# Mutating a nanobody against a Post-SET domain-containing protein

The target is a Post-SET domain-containing protein from Actinomycetota, possibly a single domain of a longer chain. The site combines a helical face, bearing both hydrophobic and charged side chains, with neighbouring strands and an acidic loop.

Target sequence: MGTREERIGKNEALFREVNERIREITTYDEDAEFLCECGDATCTEAIHMTLGEYEGLRADPTHFAVIAGHELPDVEQVILQNDRFAVVEKGIGDATKVALETDPRS

Starting nanobody (VHH): QVQLQESGGGLVQAGGSLRLSCAASGNTSSIFNTGWYRQAPGKEREFVAGIADDETRYADSVKGRFTISRDNAKNTVYLQMNSLKPEDTAVYYCAAIDSDTPLLYWGQGTQVTVSS

A model of the two together, with the target as the first chain:
Amino acid sequence: MGTREERIGKNEALFREVNERIREITTYDEDAEFLCECGDATCTEAIHMTLGEYEGLRADPTHFAVIAGHELPDVEQVILQNDRFAVVEKGIGDATKVALETDPRS
Amino acid sequence: QVQLQESGGGLVQAGGSLRLSCAASGNTSSIFNTGWYRQAPGKEREFVAGIADDETRYADSVKGRFTISRDNAKNTVYLQMNSLKPEDTAVYYCAAIDSDTPLLYWGQGTQVTVSS
Repeated sequence: MGTREERIGKNEALFREVNERIREITTYDEDAEFLCECGDATCTEAIHMTLGEYEGLRADPTHFAVIAGHELPDVEQVILQNDRFAVVEKGIGDATKVALETDPRS
Repeated sequence: QVQLQESGGGLVQAGGSLRLSCAASGNTSSIFNTGWYRQAPGKEREFVAGIADDETRYADSVKGRFTISRDNAKNTVYLQMNSLKPEDTAVYYCAAIDSDTPLLYWGQGTQVTVSS
């Protein structure tokens, strides 16, 4: 069992679950402060996202939004970055399996 | 709900120490992580230290001087601040994420003033 990669995936999935709740309680025309979805369990950083950006993020269960510098290059690739956040895509491995298995939209 | 209460702030001379406490009350069994932030006048709030289970993380500016710890029996997270400098002067806030009511909760803050 890949304990580090599995732990990263579980942490990211938990932050994604918190963000799903934030999405549910946000009115559909407003931006919101979502949590950084990095693999660091100690992270309490927020990112400013539009609801459109957030819904776009959730279209792929291997995509997560993180604060710049919070990406983990050995398990993910940055696929988009702006002045507020980066979007990462999980590669192949245990963290990706966790991301797919815990997809809140499946 | 979760409520957070900071304490332990005060005035201290450079080189001194303080211990901050972040006491959680309410439904505390689902708190996922706790972090400390600080905000000096005219500056943005910045991360200081964080703890989740037995993992810890520190801002570079405080590594080696500050230690974060948790007492599960008291539902309290501590920030031990040693070798304090005037630039550590700020209001210190604790923040926590609750996984059952998935929101970010903040305390009211406690003032730390380090005189030269």

Residues are numbered sequentially along each chain, without an antibody numbering scheme. All structures and binding outcomes here are computed, and none is measured.

At the start, the binder's Phe32, Ile97 and Pro102 cover the target's helix, while its Asn33, Tyr37, Ala52 and Arg57 engage the target's loop from Asp40 to Thr44. Each step mutates the best design so far, called the parent, and is judged against it.

## Step 1. Binder position 99

The model suggests that valine in place of Ser99 leaves affinity much higher than before. In CDR3, serine only grazes the target's Leu14. Valine packs against Leu14 and Val18, and its backbone hydrogen-bonds to the target's Arg21. The binder's Arg57 also gains a hydrogen bond to the backbone of target Thr42. A nonpolar side chain probably suits this hydrophobic patch better than a hydroxyl. The variant becomes the parent.

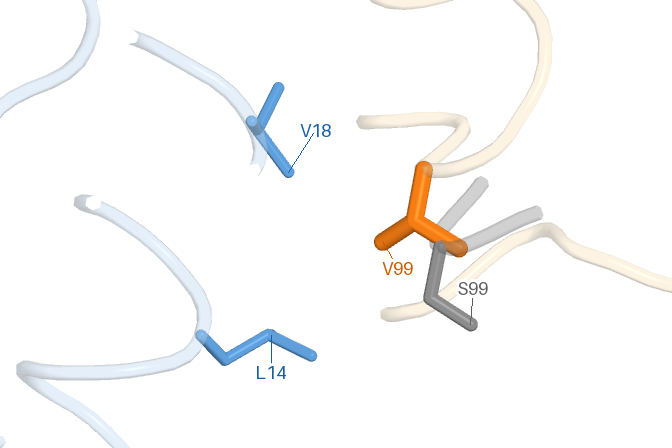
Valine in place of Ser99 beside target Leu14 and Val18, with the old side chain gray, the new one orange and target residues blue. Throughout, dashed lines are the polar contacts of just the one model drawn; a bond that most other predictions lack is treated as absent in the text.

## Step 2. Binder positions 99 and 102

The variant with alanine in place of both Val99 and Pro102 shows improved predicted binding. Ala99 gives up valine's contacts and just brushes the target's Leu14, while position 102 moves from the target's Arg21 to its Glu17 and Val18.

Elsewhere, the binder's Phe47 replaces its Tyr37 against target Glu45, its Arg57 packs on target Cys43, and its Asn33 loses a hydrogen bond to that cysteine. Binder Glu44 approaches the like-charged target Glu33. Removing proline may let CDR3 settle differently, but neither mutation can be credited alone. Both are carried forward.

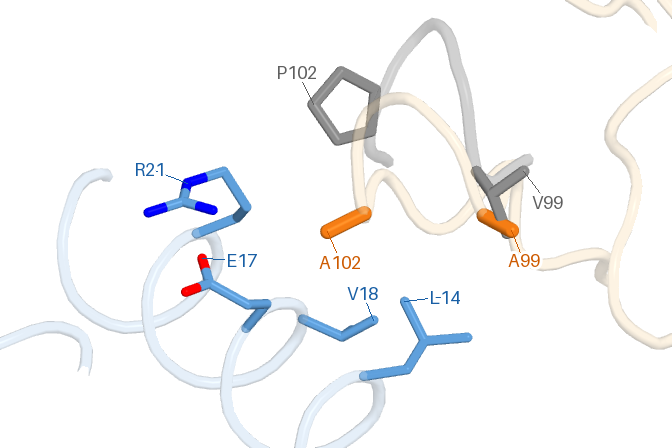
Alanine in place of Val99 and Pro102 near target Leu14, Glu17, Val18 and Arg21, with the old binder laid onto the new pose.

## Step 3. Binder position 57

Serine in place of Arg57, compared with the parent, produces roughly equivalent modelled binding. This CDR2 arginine forms a salt bridge with the target's Asp40 and packs on Thr42 and Cys43. Serine instead hydrogen-bonds to the side chain and backbone of Thr42, which may compensate. The parent is retained.

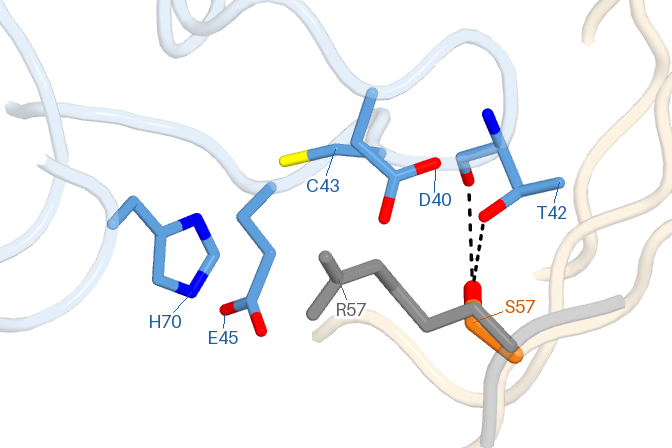
Serine in place of Arg57, with target Asp40, Thr42, Cys43, Glu45 and His70.

## Step 4. Binder positions 33 and 104

Introducing proline in place of Asn33 and isoleucine in place of Leu104 sharply decreases predicted affinity. In the parent, Asn33 hydrogen-bonds to the backbone of target Ala41, and Leu104 lightly touches target Val18 and Leu35. The variant has no reliable docking position. Proline cannot donate that hydrogen bond and may distort CDR1, though isoleucine could also contribute. Neither is kept.

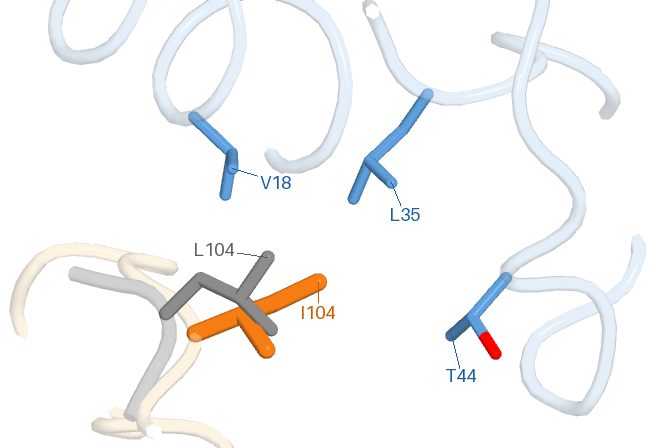
Isoleucine in place of Leu104 near target Val18, Leu35 and Thr44, with the variant laid onto the parent's pose.

## Step 5. Binder position 103

The model suggests that phenylalanine in place of Leu103 leaves affinity about where it was. Both residues pack against the target's Arg21, whose long side chain can plausibly support either an aliphatic or an aromatic partner. Leucine stays.

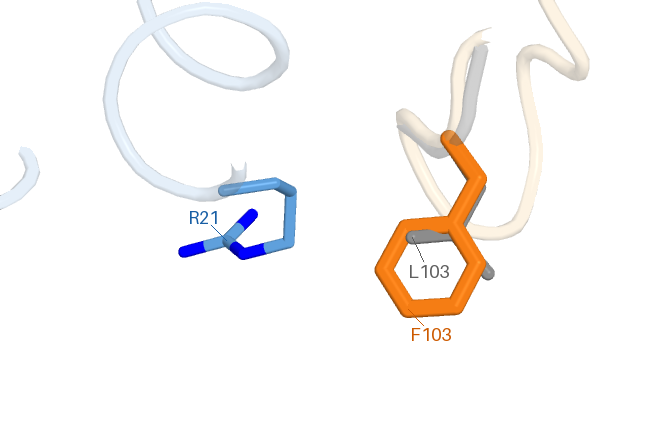
Phenylalanine in place of Leu103 beside target Arg21.

## Step 6. Binder position 50

The variant with asparagine in place of Gly50 shows greatly reduced predicted binding. Glycine, in CDR2, scarcely meets the target's Thr42, whereas asparagine packs on it and hydrogen-bonds to its backbone. However, binder Tyr37 loses its bond to the backbone of target Thr44, and binder Phe47 leaves target Glu45. The added side chain may push the loop away from these framework residues. Glycine stays.

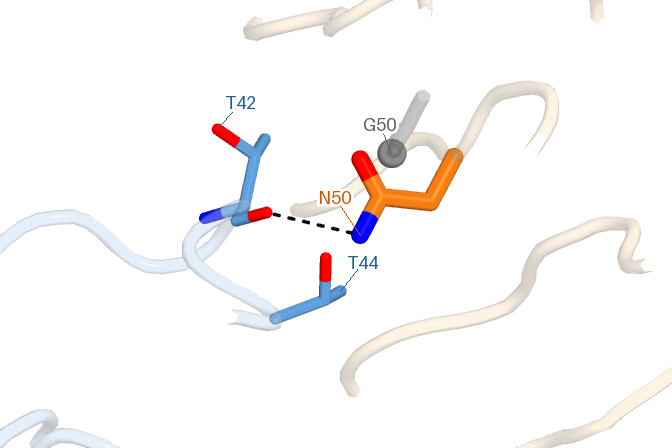
Asparagine in place of Gly50, with target Thr42 and Thr44.

## Step 7. Binder positions 52 and 104

Leucine in place of Ala52, together with threonine in place of Leu104, produces much looser modelled binding. The nanobody docks differently. Position 52 goes from the target's Ala41 and Thr42 to its Leu14, Phe15 and Ala41, and position 104 leaves target Val18 and Leu35 for Thr44. These contacts may simply follow from the new pose, and this step cannot apportion the loss. Both mutations are dropped.

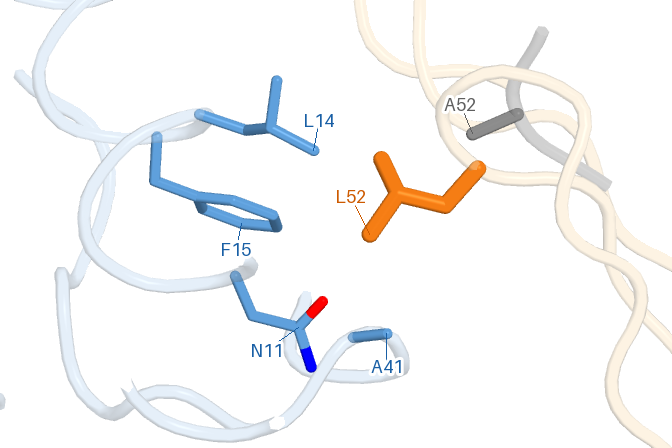
Leucine in place of Ala52 near target Asn11, Leu14, Phe15 and Ala41, with the old binder laid onto the new pose.

## Step 8. Binder position 102

Introducing isoleucine in place of Ala102 decreases predicted affinity. Isoleucine keeps alanine's packing on the target's Glu17 and Val18 and adds Arg21. The contacts do not explain the decline, although a branched side chain may fit awkwardly against the helix. Alanine is retained.

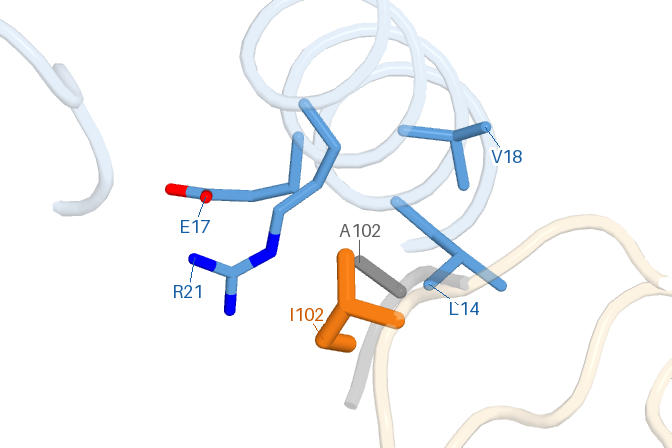
Isoleucine in place of Ala102, with target Leu14, Glu17, Val18 and Arg21.

## Step 9. Binder position 104

The model suggests that tyrosine in place of Leu104 leaves affinity lower than before. Leucine's light touch on the target's Val18 and Leu35 becomes full packing, yet this brings no benefit. Perhaps the rigid ring and its hydroxyl are hard to accommodate on this nonpolar patch. The parent stands.

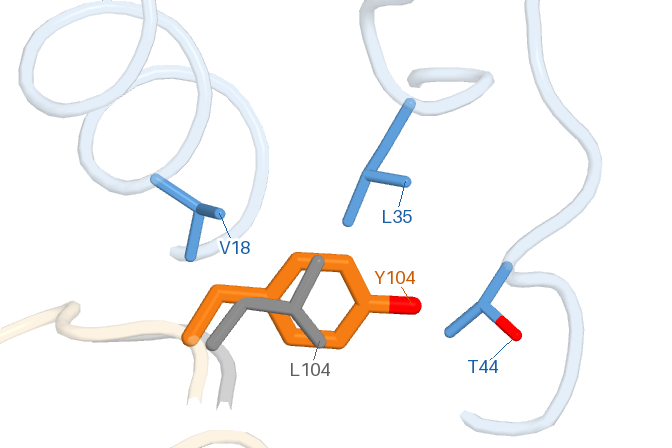
Tyrosine in place of Leu104, with target Val18, Leu35 and Thr44.

## Step 10. Binder positions 32 and 57

The variant with histidine in place of Phe32 and tyrosine in place of Arg57 shows much weaker predicted binding. No dependable pose emerges. In the parent, Phe32 in CDR1 packs on the target's Leu14, Phe15 and Ala41, a nonpolar surface that histidine probably suits less well. Tyrosine cannot form arginine's salt bridge to target Asp40. Either could matter, and both are discarded.

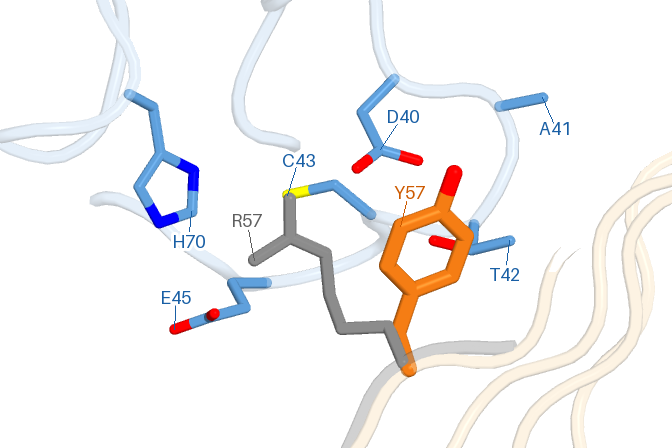
Tyrosine in place of Arg57 near target Asp40, Ala41, Thr42, Cys43, Glu45 and His70, with the variant laid onto the parent's pose.

## Step 11. Binder positions 32 and 50

Tyrosine in place of Phe32, combined with phenylalanine in place of Gly50, produces far looser modelled binding. The variant cannot be placed with confidence. One mutation adds a hydroxyl near the target's Leu14 and Phe15, and the other puts a ring beside its Thr42. Crowding at position 50 would agree with step 6, but the effects are not separated. Neither is kept.

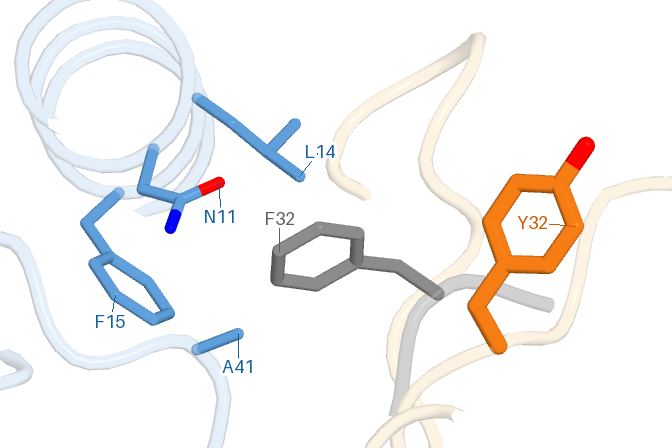
Tyrosine in place of Phe32 near target Asn11, Leu14, Phe15 and Ala41, with the variant laid onto the parent's pose.

## Step 12. Binder position 104

Introducing threonine alone in place of Leu104 greatly decreases predicted affinity. The docking becomes uncertain, although leucine only skims the target's Val18 and Leu35. Since both a larger and a smaller replacement fare worse, leucine's shape and nonpolar character may help position CDR3. It stays.

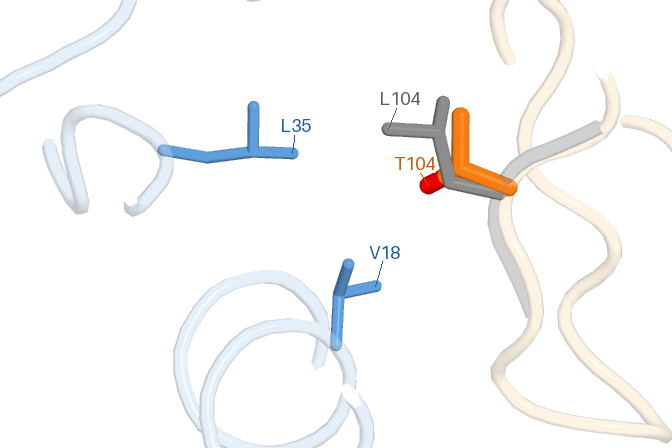
Threonine in place of Leu104 near target Val18 and Leu35, with the variant laid onto the parent's pose.

## Step 13. Binder position 57

The model suggests that asparagine in place of Arg57 leaves affinity far lower than before. The salt bridge to target Asp40 becomes a hydrogen bond, and packing on Thr42 and Cys43 disappears. A new backbone hydrogen bond from binder Thr101 to target Arg21 does not make up the difference. Lost charge alone is an unlikely cause, because serine is tolerated. Arginine and serine both hold target Thr42, which may be what asparagine lacks. Arginine is retained.

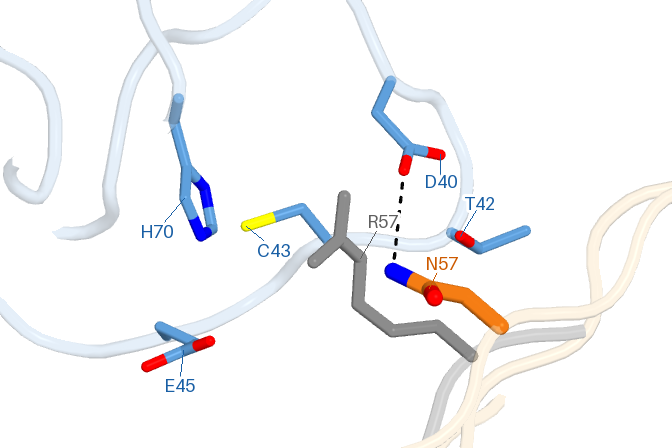
Asparagine in place of Arg57, with target Asp40, Thr42, Cys43, Glu45 and His70.

## Step 14. Binder positions 101 and 103

The variant with isoleucine in place of Thr101 and alanine in place of Leu103 shows markedly reduced predicted binding. Position 101 grazes the target's Arg21 before and after, but position 103 loses its packing there and only brushes Val18. Binder Ile97 also loses target Val18, and binder Arg57 loses target Cys43. Shortening residue 103 is a plausible cause, though not isolated. The parent stands.

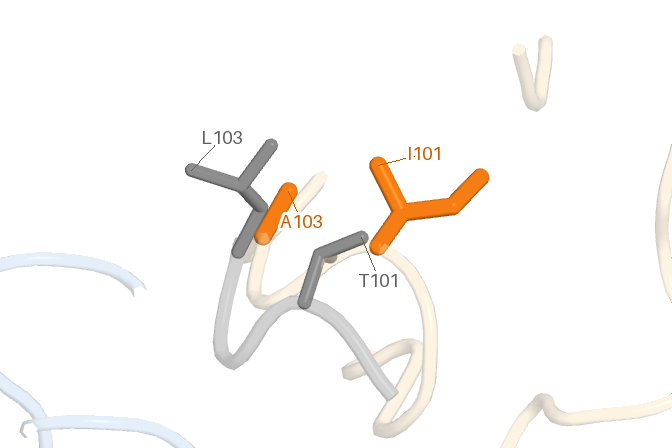
Isoleucine in place of Thr101 and alanine in place of Leu103, with the old binder laid onto the new pose and no target residue near enough to draw.

## Step 15. Binder positions 50 and 103

Lysine in place of Gly50, with alanine in place of Leu103, produces much looser modelled binding. The pose shifts, and neither new residue contacts the target consistently, whereas their predecessors meet its Thr42 and Arg21. The binder's Phe32, Tyr37 and Phe47 lose contacts with the target's Phe15, Thr44 and Glu45, respectively. Added bulk at 50 and lost packing at 103 could both contribute. Both mutations are dropped.

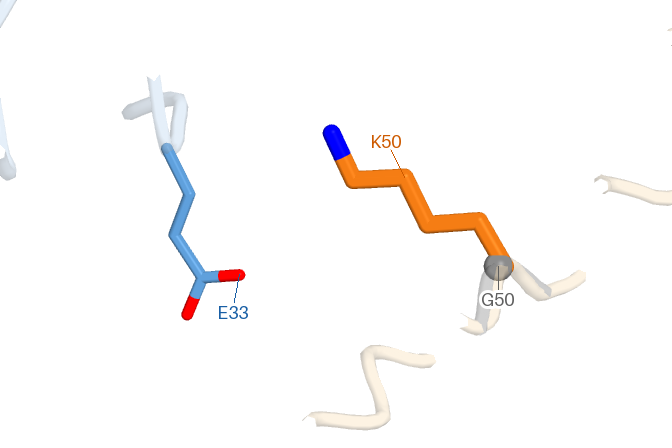
Lysine in place of Gly50 with target Glu33, the old binder laid onto the new pose.

## Step 16. Binder position 52

Introducing threonine in place of Ala52 steeply decreases predicted affinity. Both residues pack on the target's Ala41 and Thr42, but binder Ile97 loses contact with target Leu14. That change hardly explains so large an effect, though a bigger side chain in CDR2 may nudge the nanobody out of position. Alanine stays.

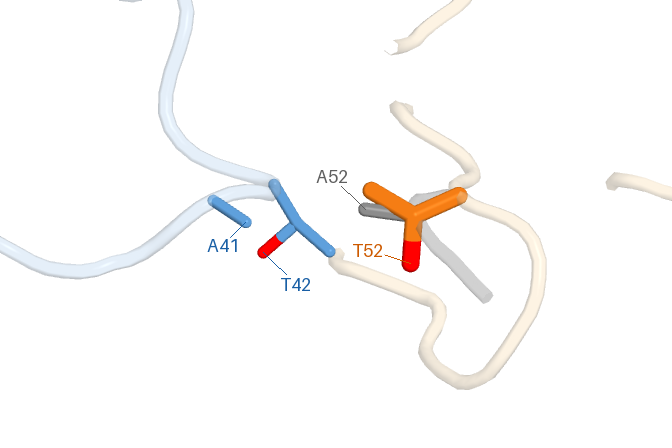
Threonine in place of Ala52, with target Ala41 and Thr42.

## Step 17. Binder position 99

The model suggests that phenylalanine in place of Ala99 leaves affinity much lower than before. The ring packs on the target's Leu14, which alanine only grazes, so the contacts show no obvious fault. As valine and alanine both appear in improved designs, the position may favor only compact nonpolar residues. The parent is retained.

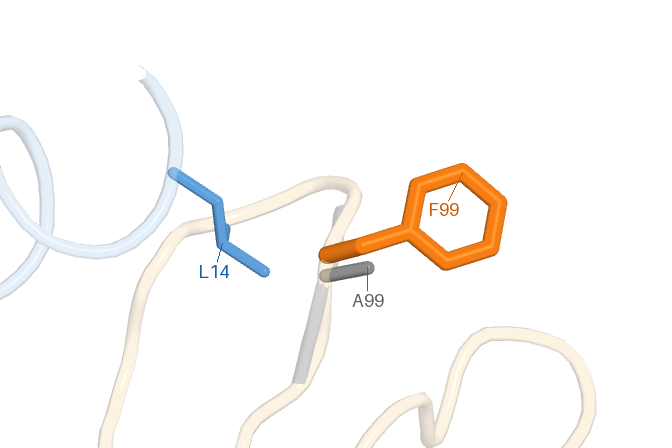
Phenylalanine in place of Ala99 beside target Leu14.

## Step 18. Binder position 52

The variant with only leucine in place of Ala52 shows greatly reduced predicted binding. Alanine rests against the target's Ala41 and Thr42, but with leucine no trustworthy pose is found. Together with threonine, this suggests little room for anything larger than a methyl group. Each mutation from step 7 is thus unfavorable on its own, and leucine is discarded.

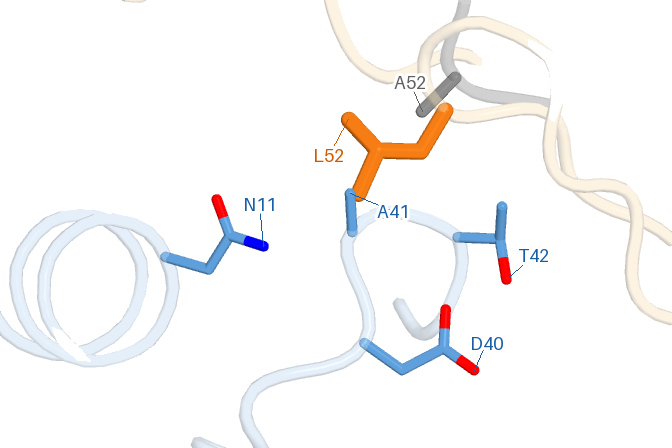
Leucine in place of Ala52 near target Asn11, Asp40, Ala41 and Thr42, with the variant laid onto the parent's pose.

## The resulting design

The best design comes from step 2, with alanine in place of the original Ser99 and Pro102. It is predicted to bind far better than the starting nanobody, and its interface is modelled with moderate confidence.

Final sequence: QVQLQESGGGLVQAGGSLRLSCAASGNTSSIFNTGWYRQAPGKEREFVAGIADDETRYADSVKGRFTISRDNAKNTVYLQMNSLKPEDTAVYYCAAIDADTALLYWGQGTQVTVSS

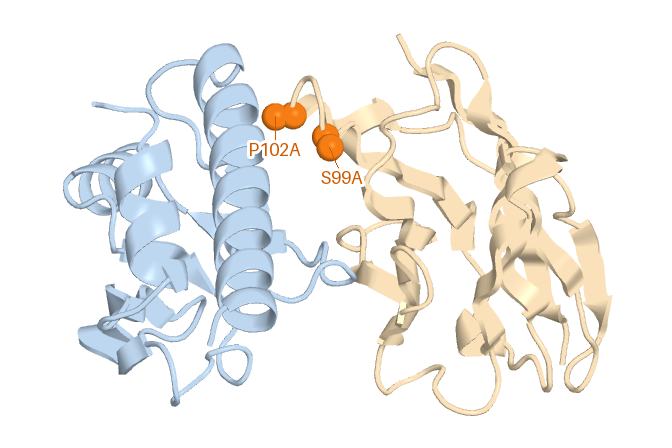
The final complex, with the target pale blue, the binder pale orange and side chains that differ from the start as orange spheres.

## What the target wants from a binder

On the target's helix, the predictions favor nonpolar side chains of well-matched size. The binder's Phe32 and Ile97 cover target Leu14 and Phe15, although Ile97 is never varied and Phe32 changes only alongside another residue. Binder position 99 does best with a compact residue, 102 with alanine, 103 with leucine or phenylalanine against target Arg21, and 104 with leucine.

At the target's loop, they favor a close approach supported by hydrogen bonds. The binder's Asn33 bonds to target Ala41 and its Tyr37 to target Thr44, while its Gly50 and Ala52 appear to leave the necessary room. Binder position 57 accepts arginine or serine, both of which engage target Thr42. Binder Glu44 and Glu55 remain near the like-charged target Glu33 and Asp40, at an untested cost.

The predictions argue against enlarging binder residues 50, 52 or 102, and against phenylalanine at 99, asparagine at 57, and threonine or tyrosine at 104. On this surface, a side chain that makes more contacts often gives weaker predicted binding, and even a lightly touching residue can be hard to replace.